# Nanobody mutations at a loop surface of a YqcI/YcgG family protein

Target, a bacterial YqcI/YcgG family protein (possibly a single domain): MICAFSREWTGRVLDQGRLGVQVENSWKLEAYEQYKARLRNPEYPCFFGQSAEARGEMIYTFVAQDGLNQFVTNMRQFVSLIGAPPHERSSLAAFFEPDPSMTDHHAFVARFWQTLQFLHEHDQAPAIDRTPDEPLWEFAFEGCEMFVVGASPTYRRRRSRNLGPGAVLIFQPRVLFIDPATSQPIAASVRQRIHKRMLAYDEMAVHPDIGFYGNLTNREWKQYALPDDNEAETGTCPFHTRSASPTHHTLSA

Starting nanobody (VHH): QVQLQESGGGTVQPGGSLKLSCSAAPERNTRVYTMGWFRQAPGQEREFVAGINWDDGSTYYADSVKGRFTISRDNAMNAVYLQMNSVKAEDTAVYYCAAIIESGVRTRNPLKLYWGQGTQVTVSS

This is the structural model for those sequences.
């Protein structure tokens, strides 16, 4: 599958809670251009949404080093926008200001989860009463459940997750994984084709924790900021929900 | 509300076989995504055993049961079966049916996880 780009991308830039803002900062333009260059490669697997770029369904935002409060504002506006046409099937790509001190993949993973935790602590409608170790848990913000792709310059082997000079977080609302024509989950054959392209592009097997939402063993959190190698994740999720943990209500014989 | 009906538990000798069954009581506008089995031995945490996806019929198993247990389904009945072969003493547990089912009309997260009440399997000579 080959991604294509809309010509008027700045109309989809979200800044200060407002869509259609000009981009004048040099690191922001560089981030977008490197992202575009990666996705325009015909070999790129485009695993974070088929045709979203081709149909102009990607919304962009930029997060400066001290910009997490503004990011909360922009994410809140993003969730509002996707509640109505024409943005009902949009995703958001958040470009983070390059940080030269983030040279270690573990540092990226820590920052990834700190960012999601910050969003969660500012969530005004935390409706999810699940913990990350449950099969149906997924990151949520303002009542919108999303798959979050973590990309970073610290990926050296998993090239498909290296989208430029800074971290890129891609937020994909749950509705994108349902075929709008049939109201059925995206077919297994489509997933298999994407996996074959990922294997070819990354020159490595698909990570063993990559799963299907709705499987009993699936853990979405293990798939967001994948390890750069293919060792399965055996630890606990760094994310702490404000919902009660079910540990004191566990089934015991 | 969806309810899971389990059957087939009992006592079996080591090396023997047993078949567990579970069906989901139908509700209007519900759709099964996956069904499967977990188990819990006394003093241990609940562990996954086997599951089957409704979209393509693909199966997945815990390493401890691969090659010995087979999961299958009946789409029309919303039923799942666990064929347990070559059973071992460590397979003794309460077996819980589990299902992920779309529980309503279109919402942002309509999927829910449902549990059966459990059926005892005892492997003893």
């Amino acid at each position: 599958m080959i991604c294509a780009f809309s010509r008027e991308w700045t109309g989809r830039v979200l800044d200060q809670g407002r869509l259609g803002v000009q981009v004048e900062n040099s690191w922001k333009l560089e981030a977008y251009e490197q992202y575009k260059a990666r996705l325009r490669n015909p070999e790129y697997p485009c695993f974070f949404g088929q045709s979203a770029e081709a149909r102009g369904e990607m919304i962009y935002t930029f997060v400066a080093q001290d910009g997490l409060n503004q990011f909360v504002t922009n994410m809140r506006q993003f969730v509002s926008l996707i509640g109505a046409p024409p943005h009902e099937r949009s995703s958001l790509a958040a470009f983070f200001e390059p940080d030269p001190s983030m040279t270690d993949h573990h540092a990226f993973v820590a920052r990834f989860w700190q960012t999601l935790q910050f969003l969660h602590e500012h969530d005004q409608a935390p409706a999810i009463d699940r913990t990350p170790d449950e099969p149906l848990w997924e990151f949520a913000f303002e009542g919108c459940e999303m798959f979050v792709v973590g990309a970073s310059p610290t990926y050296r082997r998993r090239r498909s997750r290296n989208l430029g000079p800074g971290a890129v977080l891609i937020f994909q609302p749950r509705v994108l994984f349902i075929d709008p024509a049939t109201s059925q989950p995206i077919a297994a054959s489509v997933r298999q084709r994407i996996h074959k392209r990922m294997l070819a592009y990354d020159e490595m097997a698909v990570h063993p924790d990559i799963g299907f939402y709705g499987n009993l063993t699936n853990r979405e959190w293990k798939q967001y900021a994948l390890p750069d190698d293919n060792e399965a994740e055996t630890g606990t999720c760094p994310f702490h929900t404000r919902s009660a943990s079910p540990t004191h209500h566990t089934l015991s014989a | 509300q969806v309810q899971l009906q389990e059957s087939g538990g009992g006592t079996v000798q080591p090396g023997g076989s047993l078949k567990l069954s579970c069906s989901a009581a139908p509700e209007r506008n519900t759709r099964v995504y996956t069904m499967g089995w977990f188990r819990q031995a006394p003093g241990q945490e609940r562990e996954f055993v086997a599951g089957i996806n409704w979209d393509d019929g693909s199966t997945y198993y815990a390493d401890s049961v691969k090659g010995r247990f087979t999961i299958s389904r009946d789409n029309a009945m919303n039923a799942v079966y666990l064929q347990m072969n070559s059973v071992k003493a460590e397979d003794t547990a309460v077996y819980y049916c589990a299902a992920i089912i779309e529980s309503g009309v279109r919402t942002r997260n309509p999927l829910k996880l449902y549990w059966g009440q459990g059926t005892q399997v005892t492997v003893s000579s």

Residues are numbered sequentially along each chain, without an antibody numbering scheme. All structures and outcomes are computational, coming from prediction rather than an assay.

The target site consisted mostly of loops, notably P135–L136, E145, S183–P185 and Y213–T217, with helical residues such as R174 and V175 alongside. In the starting complex, target L216 was surrounded by the binder's T34 (CDR1), Y60 (CDR2), I100 (CDR3) and framework F38 and F48. Each design was built from the reference, the best binder up to that point, and compared with it.

## The binder residues around target L216 and P185

Scoring placed Y33K/G36D/R106Q far below the reference, and no reliable complex was predicted. In the binder, Y33 had rested on target P185, while G36 in CDR1 had grazed target L216 and R106 in CDR3 had grazed target S183. New charges beside proline and leucine may have been costly, although the three mutations could not be separated.

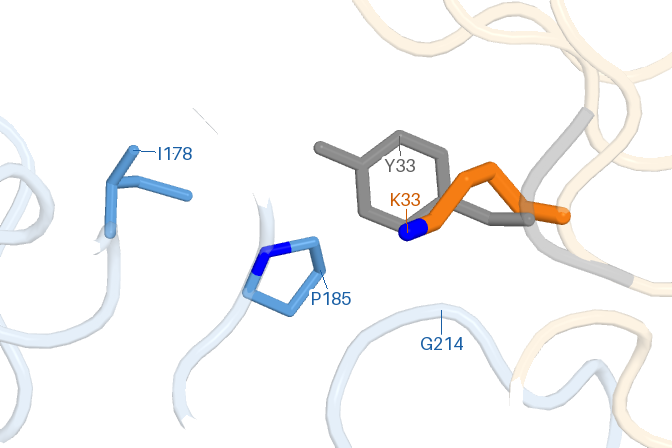
Y33K near target I178, P185 and G214, with the old side chain gray, the new one orange and target residues blue. Throughout, dashed lines are the polar contacts of just the one model drawn; the text counts only contacts that most of the models share.

N53L/D55I/Y60W/I100V produced looser predicted binding. Binder Y60 had lain against target N215, L216 and T217 and hydrogen-bonded to the L216 backbone, whereas tryptophan reached only N215 and F212. The binder also lost its D55 salt bridge to target R191, and V100 retained only target L136. New packing of binder L53 on target P185 and F212 apparently did not compensate.

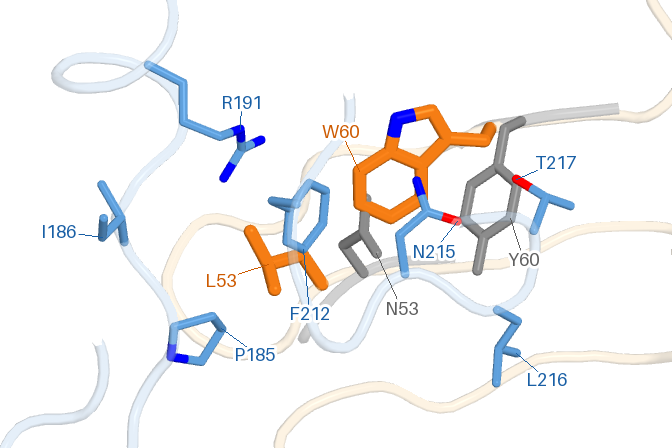
Y60W and N53L with target P185, F212 and N215–T217.

Model output for Y33H/L111M/L113N indicated impaired binding. Binder H33 met target G214 instead of P185. In CDR3, M111 added a contact with target P185 but lacked the backbone hydrogen bond that L111 had made to target R130. N113 only skimmed target P135, where leucine had packed, suggesting that a polar amide suited this nonpolar patch poorly.

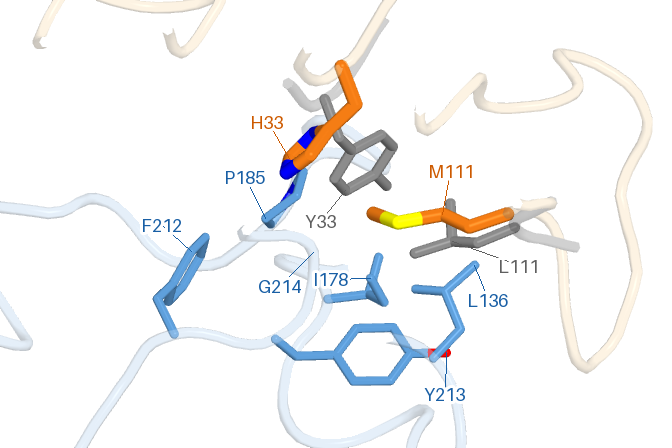
L111M and Y33H with target L136, P185, Y213 and G214.

R31N/A98E/I100Y ranked far beneath the reference, without a dependable predicted pose. Binder R31 in CDR1 had hydrogen-bonded to the backbone of target S183, I100 had fitted against target L136, G214 and L216, and A98 in CDR3 had lain at the edge of L216. A carboxylate and a large ring may both have been hard to accommodate there.

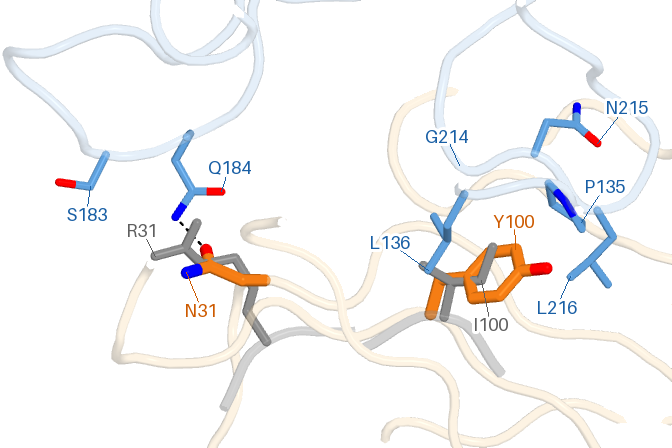
I100Y and R31N with target L136, S183, Q184 and L216.

R31L/G36D/Y60L/L111E gave much weaker predicted binding, and the model could not place the binder with confidence. The mutations removed the tyrosine that had bonded to target L216 and again introduced aspartate nearby. Glutamate also replaced a leucine that had covered target L136 and Y213, plausibly exchanging hydrophobic packing for a poorly solvated charge.

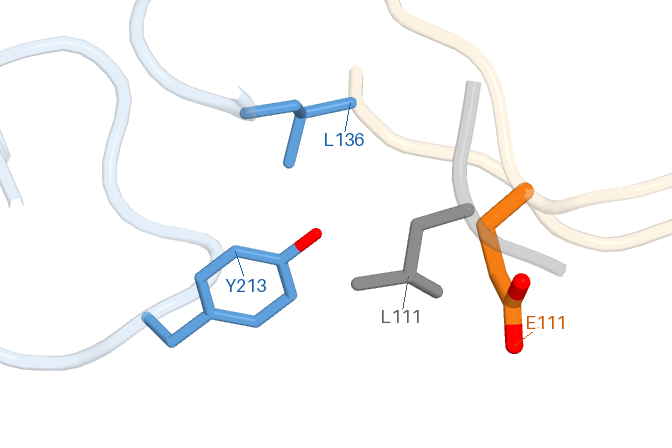
L111E with target L136 and Y213, the variant laid onto the earlier design's pose.

## CDR3 and the neighbouring loops

For R31L/R106H/N109D/L113K, the model indicated severely impaired binding. Binder N109 had packed against target E145 and hydrogen-bonded to target Y213, but aspartate held no stable contact, perhaps because E145 repelled it. Elsewhere in the binder, L31 lost the bond to target S183, H106 had no consistent partner, and K113 only brushed target P135, L136 and L216.

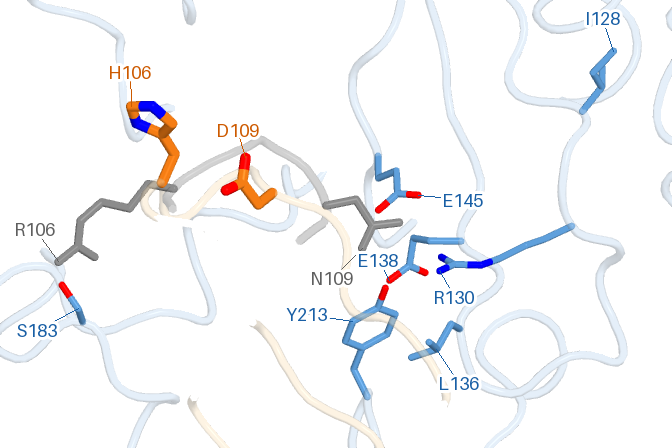
N109D and R106H with target E138, E145, S183 and Y213.

Scoring put G36F/R106Q/K112Q well below the reference by a large margin, with no trustworthy pose. All three original residues had made only marginal contacts, binder K112 with target R130 and L136. Since every design replacing binder G36 lacked a reliable pose, there may have been little room for a side chain beside target L216.

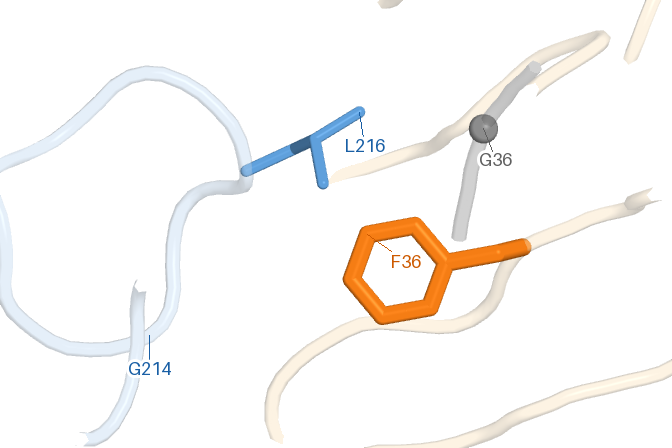
G36F with target G214 and L216.

T34N/G51M/I100L/L113V resulted in far looser predicted binding and no convincing complex. Binder T34, I100 and, more distantly, G51 in CDR2 had all bordered target L216, while L113 had rested on target P135. Reshaping several sides of the cavity around L216, including replacing glycine with methionine, may have spoiled the fit.

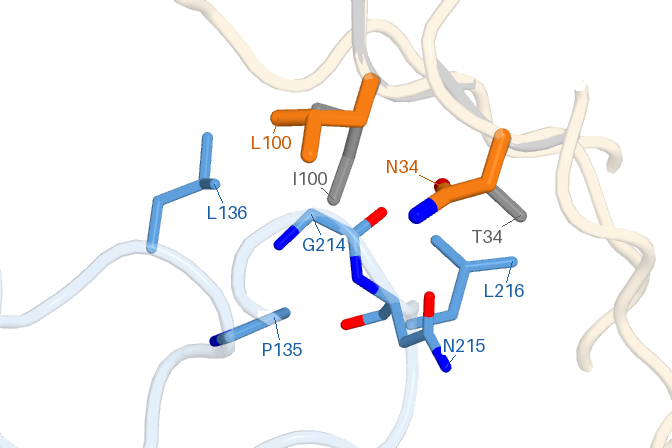
I100L and T34N with target L136 and G214–L216, the variant laid onto the earlier design's pose.

Model output for D55N/G104L/V105R showed improved binding, and this design became the reference. The mutated sites offered little explanation: N55 gave up the salt bridge to target R191, L104 only grazed target Q184, and R105 had no stable partner. Elsewhere, binder T34 gained a hydrogen bond to the backbone of target G214, Y33 packed on G214 and P110 on target I178, while binder R31, N109 and L111 each lost some packing. Any benefit may therefore have been indirect.

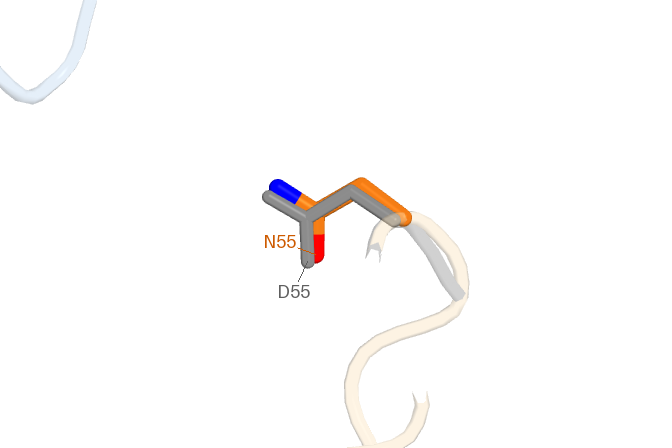
D55N, with the old binder laid onto the new pose and no target residue close enough to be drawn.

Y33T/Y60Q/T107W/R108E scored far below this new reference. Binder T33 lost target G214, and Q60 held only target T217, with a hydrogen bond there but no grip on N215 or L216. In CDR3, W107 found no lasting contact, and E108 only brushed target I178. Replacing two aromatic rings with smaller polar groups probably left the target loop less well covered.

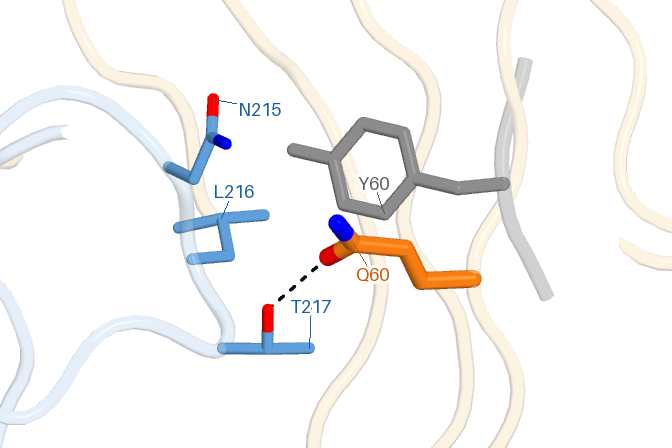
Y60Q with target N215, L216 and T217.

T34V/A98E/L104I/R108D produced much looser predicted binding. Binder V34 still packed on target L216 but, having no hydroxyl, lost the hydrogen bond to target G214. Binder E98 pressed against L216 while Y60 lost its packing there, and neither I104 nor D108 engaged the target. The lost bond and an acid beside leucine were both plausible causes.

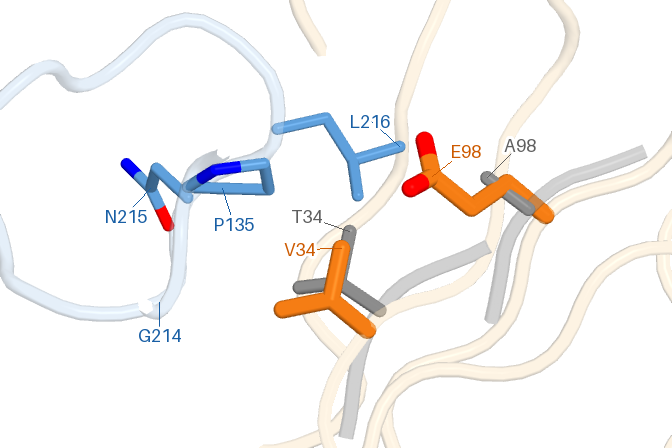
T34V and A98E with target P135 and G214–L216.

## The contacts at target L136 and P185

Model output for R28P/N29T/I100V/E102L pointed to improved binding, so these mutations were carried forward in the reference. Binder E102 in CDR3 had only skimmed target Q184 and P185, whereas leucine packed on P185, a better chemical match for the nonpolar ring. Binder V100 kept target L136 but released G214 and L216, and P28 and T29 in CDR1 made no stable contacts. The leucine was a plausible contributor, but was not tested alone.

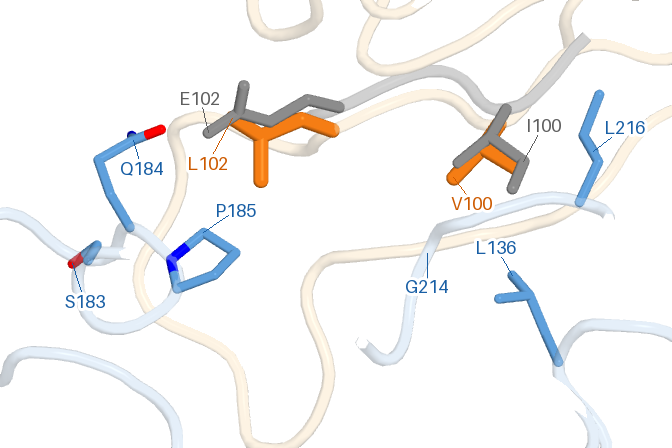
I100V and E102L with target L136, Q184, P185 and L216.

Scoring placed T29N/V100I/L102F below the reference. Binder I100 recovered target G214 and L216, F102 covered both target Q184 and P185, and N29 stayed out of contact. The contacts did not explain the decline, and additional packing alone was evidently no guarantee of a better prediction.

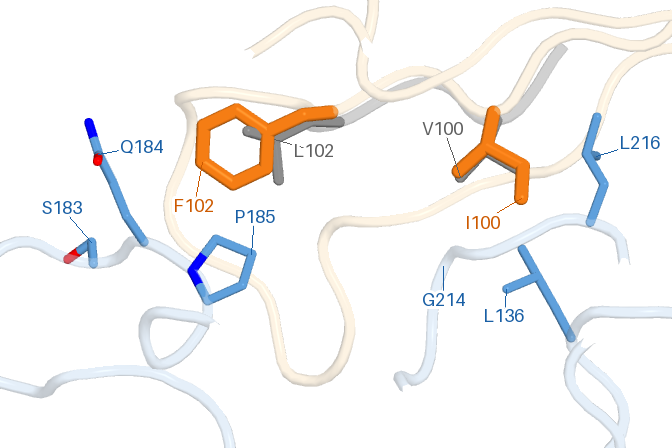
V100I and L102F with target L136, Q184, P185 and L216.

T34S/L102N/N109I/Y114W gave far weaker predicted binding. Binder S34 preserved the bond to target G214 but, without threonine's methyl group, no longer packed on L216. Binder N102 exchanged packing on target P185 for a hydrogen bond to Q184, and W114 made no steady contact. Nonpolar I109 lay against target E145 and could not form the hydrogen bonds that asparagine had been making to E145 and Y213.

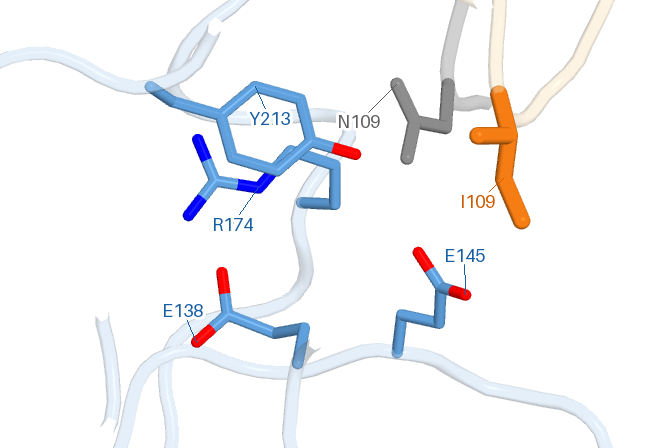
N109I with target E145, R174 and Y213.

## The binder residues facing target Y213–T217

For Y60R/P110L/L111P, the model reported impaired binding and a shifted pose. Binder R60 retained only target T217, L110 moved from target I178 to E145, R174 and V175, and P111 stayed on target Y213. Binder N53 gained a hydrogen bond to target N215, but the Y33–G214, L102–P185 and N109–E145 binder–target contacts were lost. Removing the tyrosine or moving the CDR3 proline could have reseated the binder.

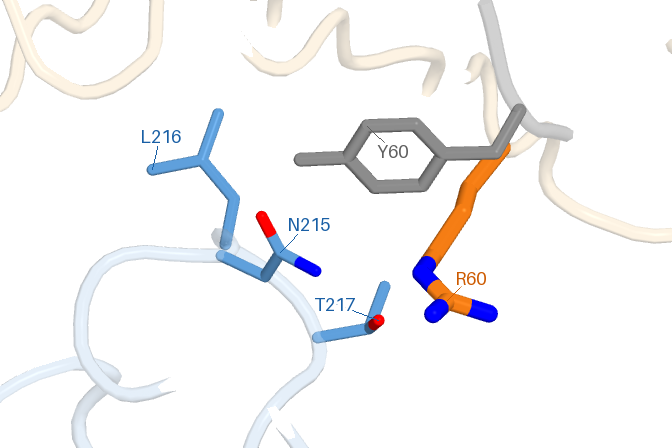
Y60R with target N215, L216 and T217.

Y60W/L102N/L111M/L113M ranked below the reference in the predictions. Binder W60 only grazed target N215–T217 and again lacked the bond to the L216 backbone. Binder N102 traded packing on target P185 for a hydrogen bond to the S183 backbone. Both methionines maintained the leucines' contacts, with M111 also reaching P185, so positions 60 and 102 seemed likelier sources of the loss.

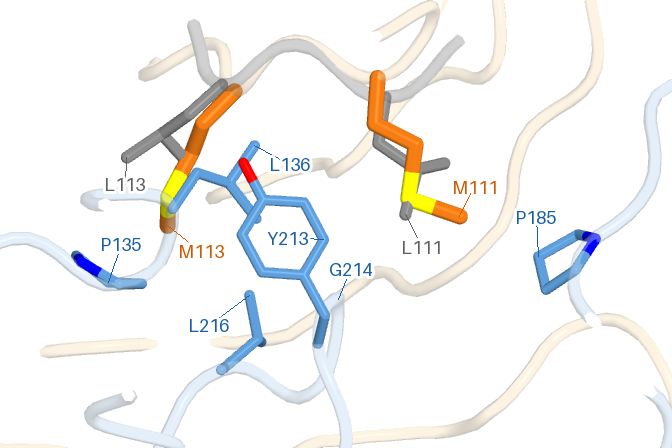
L111M and L113M with target P135, L136, P185 and Y213.

Y33F/N55E/S58D produced roughly equivalent predicted binding, leaving the reference unchanged. Binder F33 kept target G214 though not P185, suggesting that the tyrosine hydroxyl was dispensable. In CDR2, E55 only brushed target A188 and D58 had no stable partner, so the new charges appeared to be tolerated at the periphery.

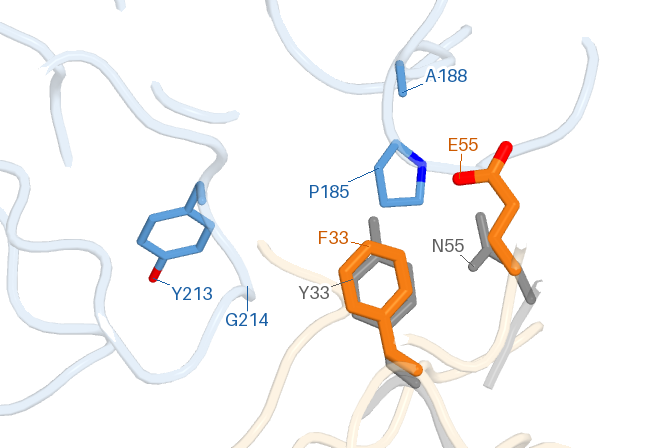
Y33F and N55E with target P185, A188 and G214.

## What the target asks of a binder

The best design combined D55N/G104L/V105R with R28P/N29T/I100V/E102L. It ranked far above the starting nanobody, with a confidently predicted interface.

Final sequence: QVQLQESGGGTVQPGGSLKLSCSAAPEPTTRVYTMGWFRQAPGQEREFVAGINWNDGSTYYADSVKGRFTISRDNAMNAVYLQMNSVKAEDTAVYYCAAVILSLRRTRNPLKLYWGQGTQVTVSS

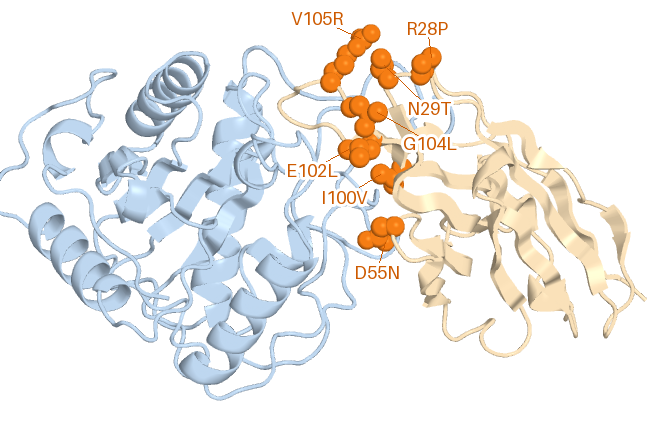
The whole final complex, with the target pale blue, the binder pale orange and side chains that differ from the start as orange spheres.

Because mutations always came in groups, preferences at single positions remain inferences. The predictions favored enclosing target L216 with binder F38, F48, T34 and Y60. Threonine at 34 supplied both packing and a hydrogen bond to target G214, whereas valine and serine each supplied only one. Tyrosine at 60 spanned target N215–T217 and bonded to the backbone, and every design replacing it ranked lower.

Around this core, the predictions favored an aromatic ring at binder position 33 against target G214, and aliphatic side chains over the other nonpolar patches: V100 and L113 at target P135–L136, L102 at P185, P110 at I178 and L111 at Y213. Binder position 109 suited a neutral amide able to bond to target E145 and Y213. Binder R106 and R108 added hydrogen bonds to the backbone of target P180 and V175, respectively.

The predictions disfavored designs that enlarged binder G36, G51 or A98 beside target L216, placed acids at 108, 109 or 111, or put polar residues at 102 or 113 in place of leucine. The salt bridge to target R191 appeared dispensable, and added charge seemed best kept to the rim of the interface.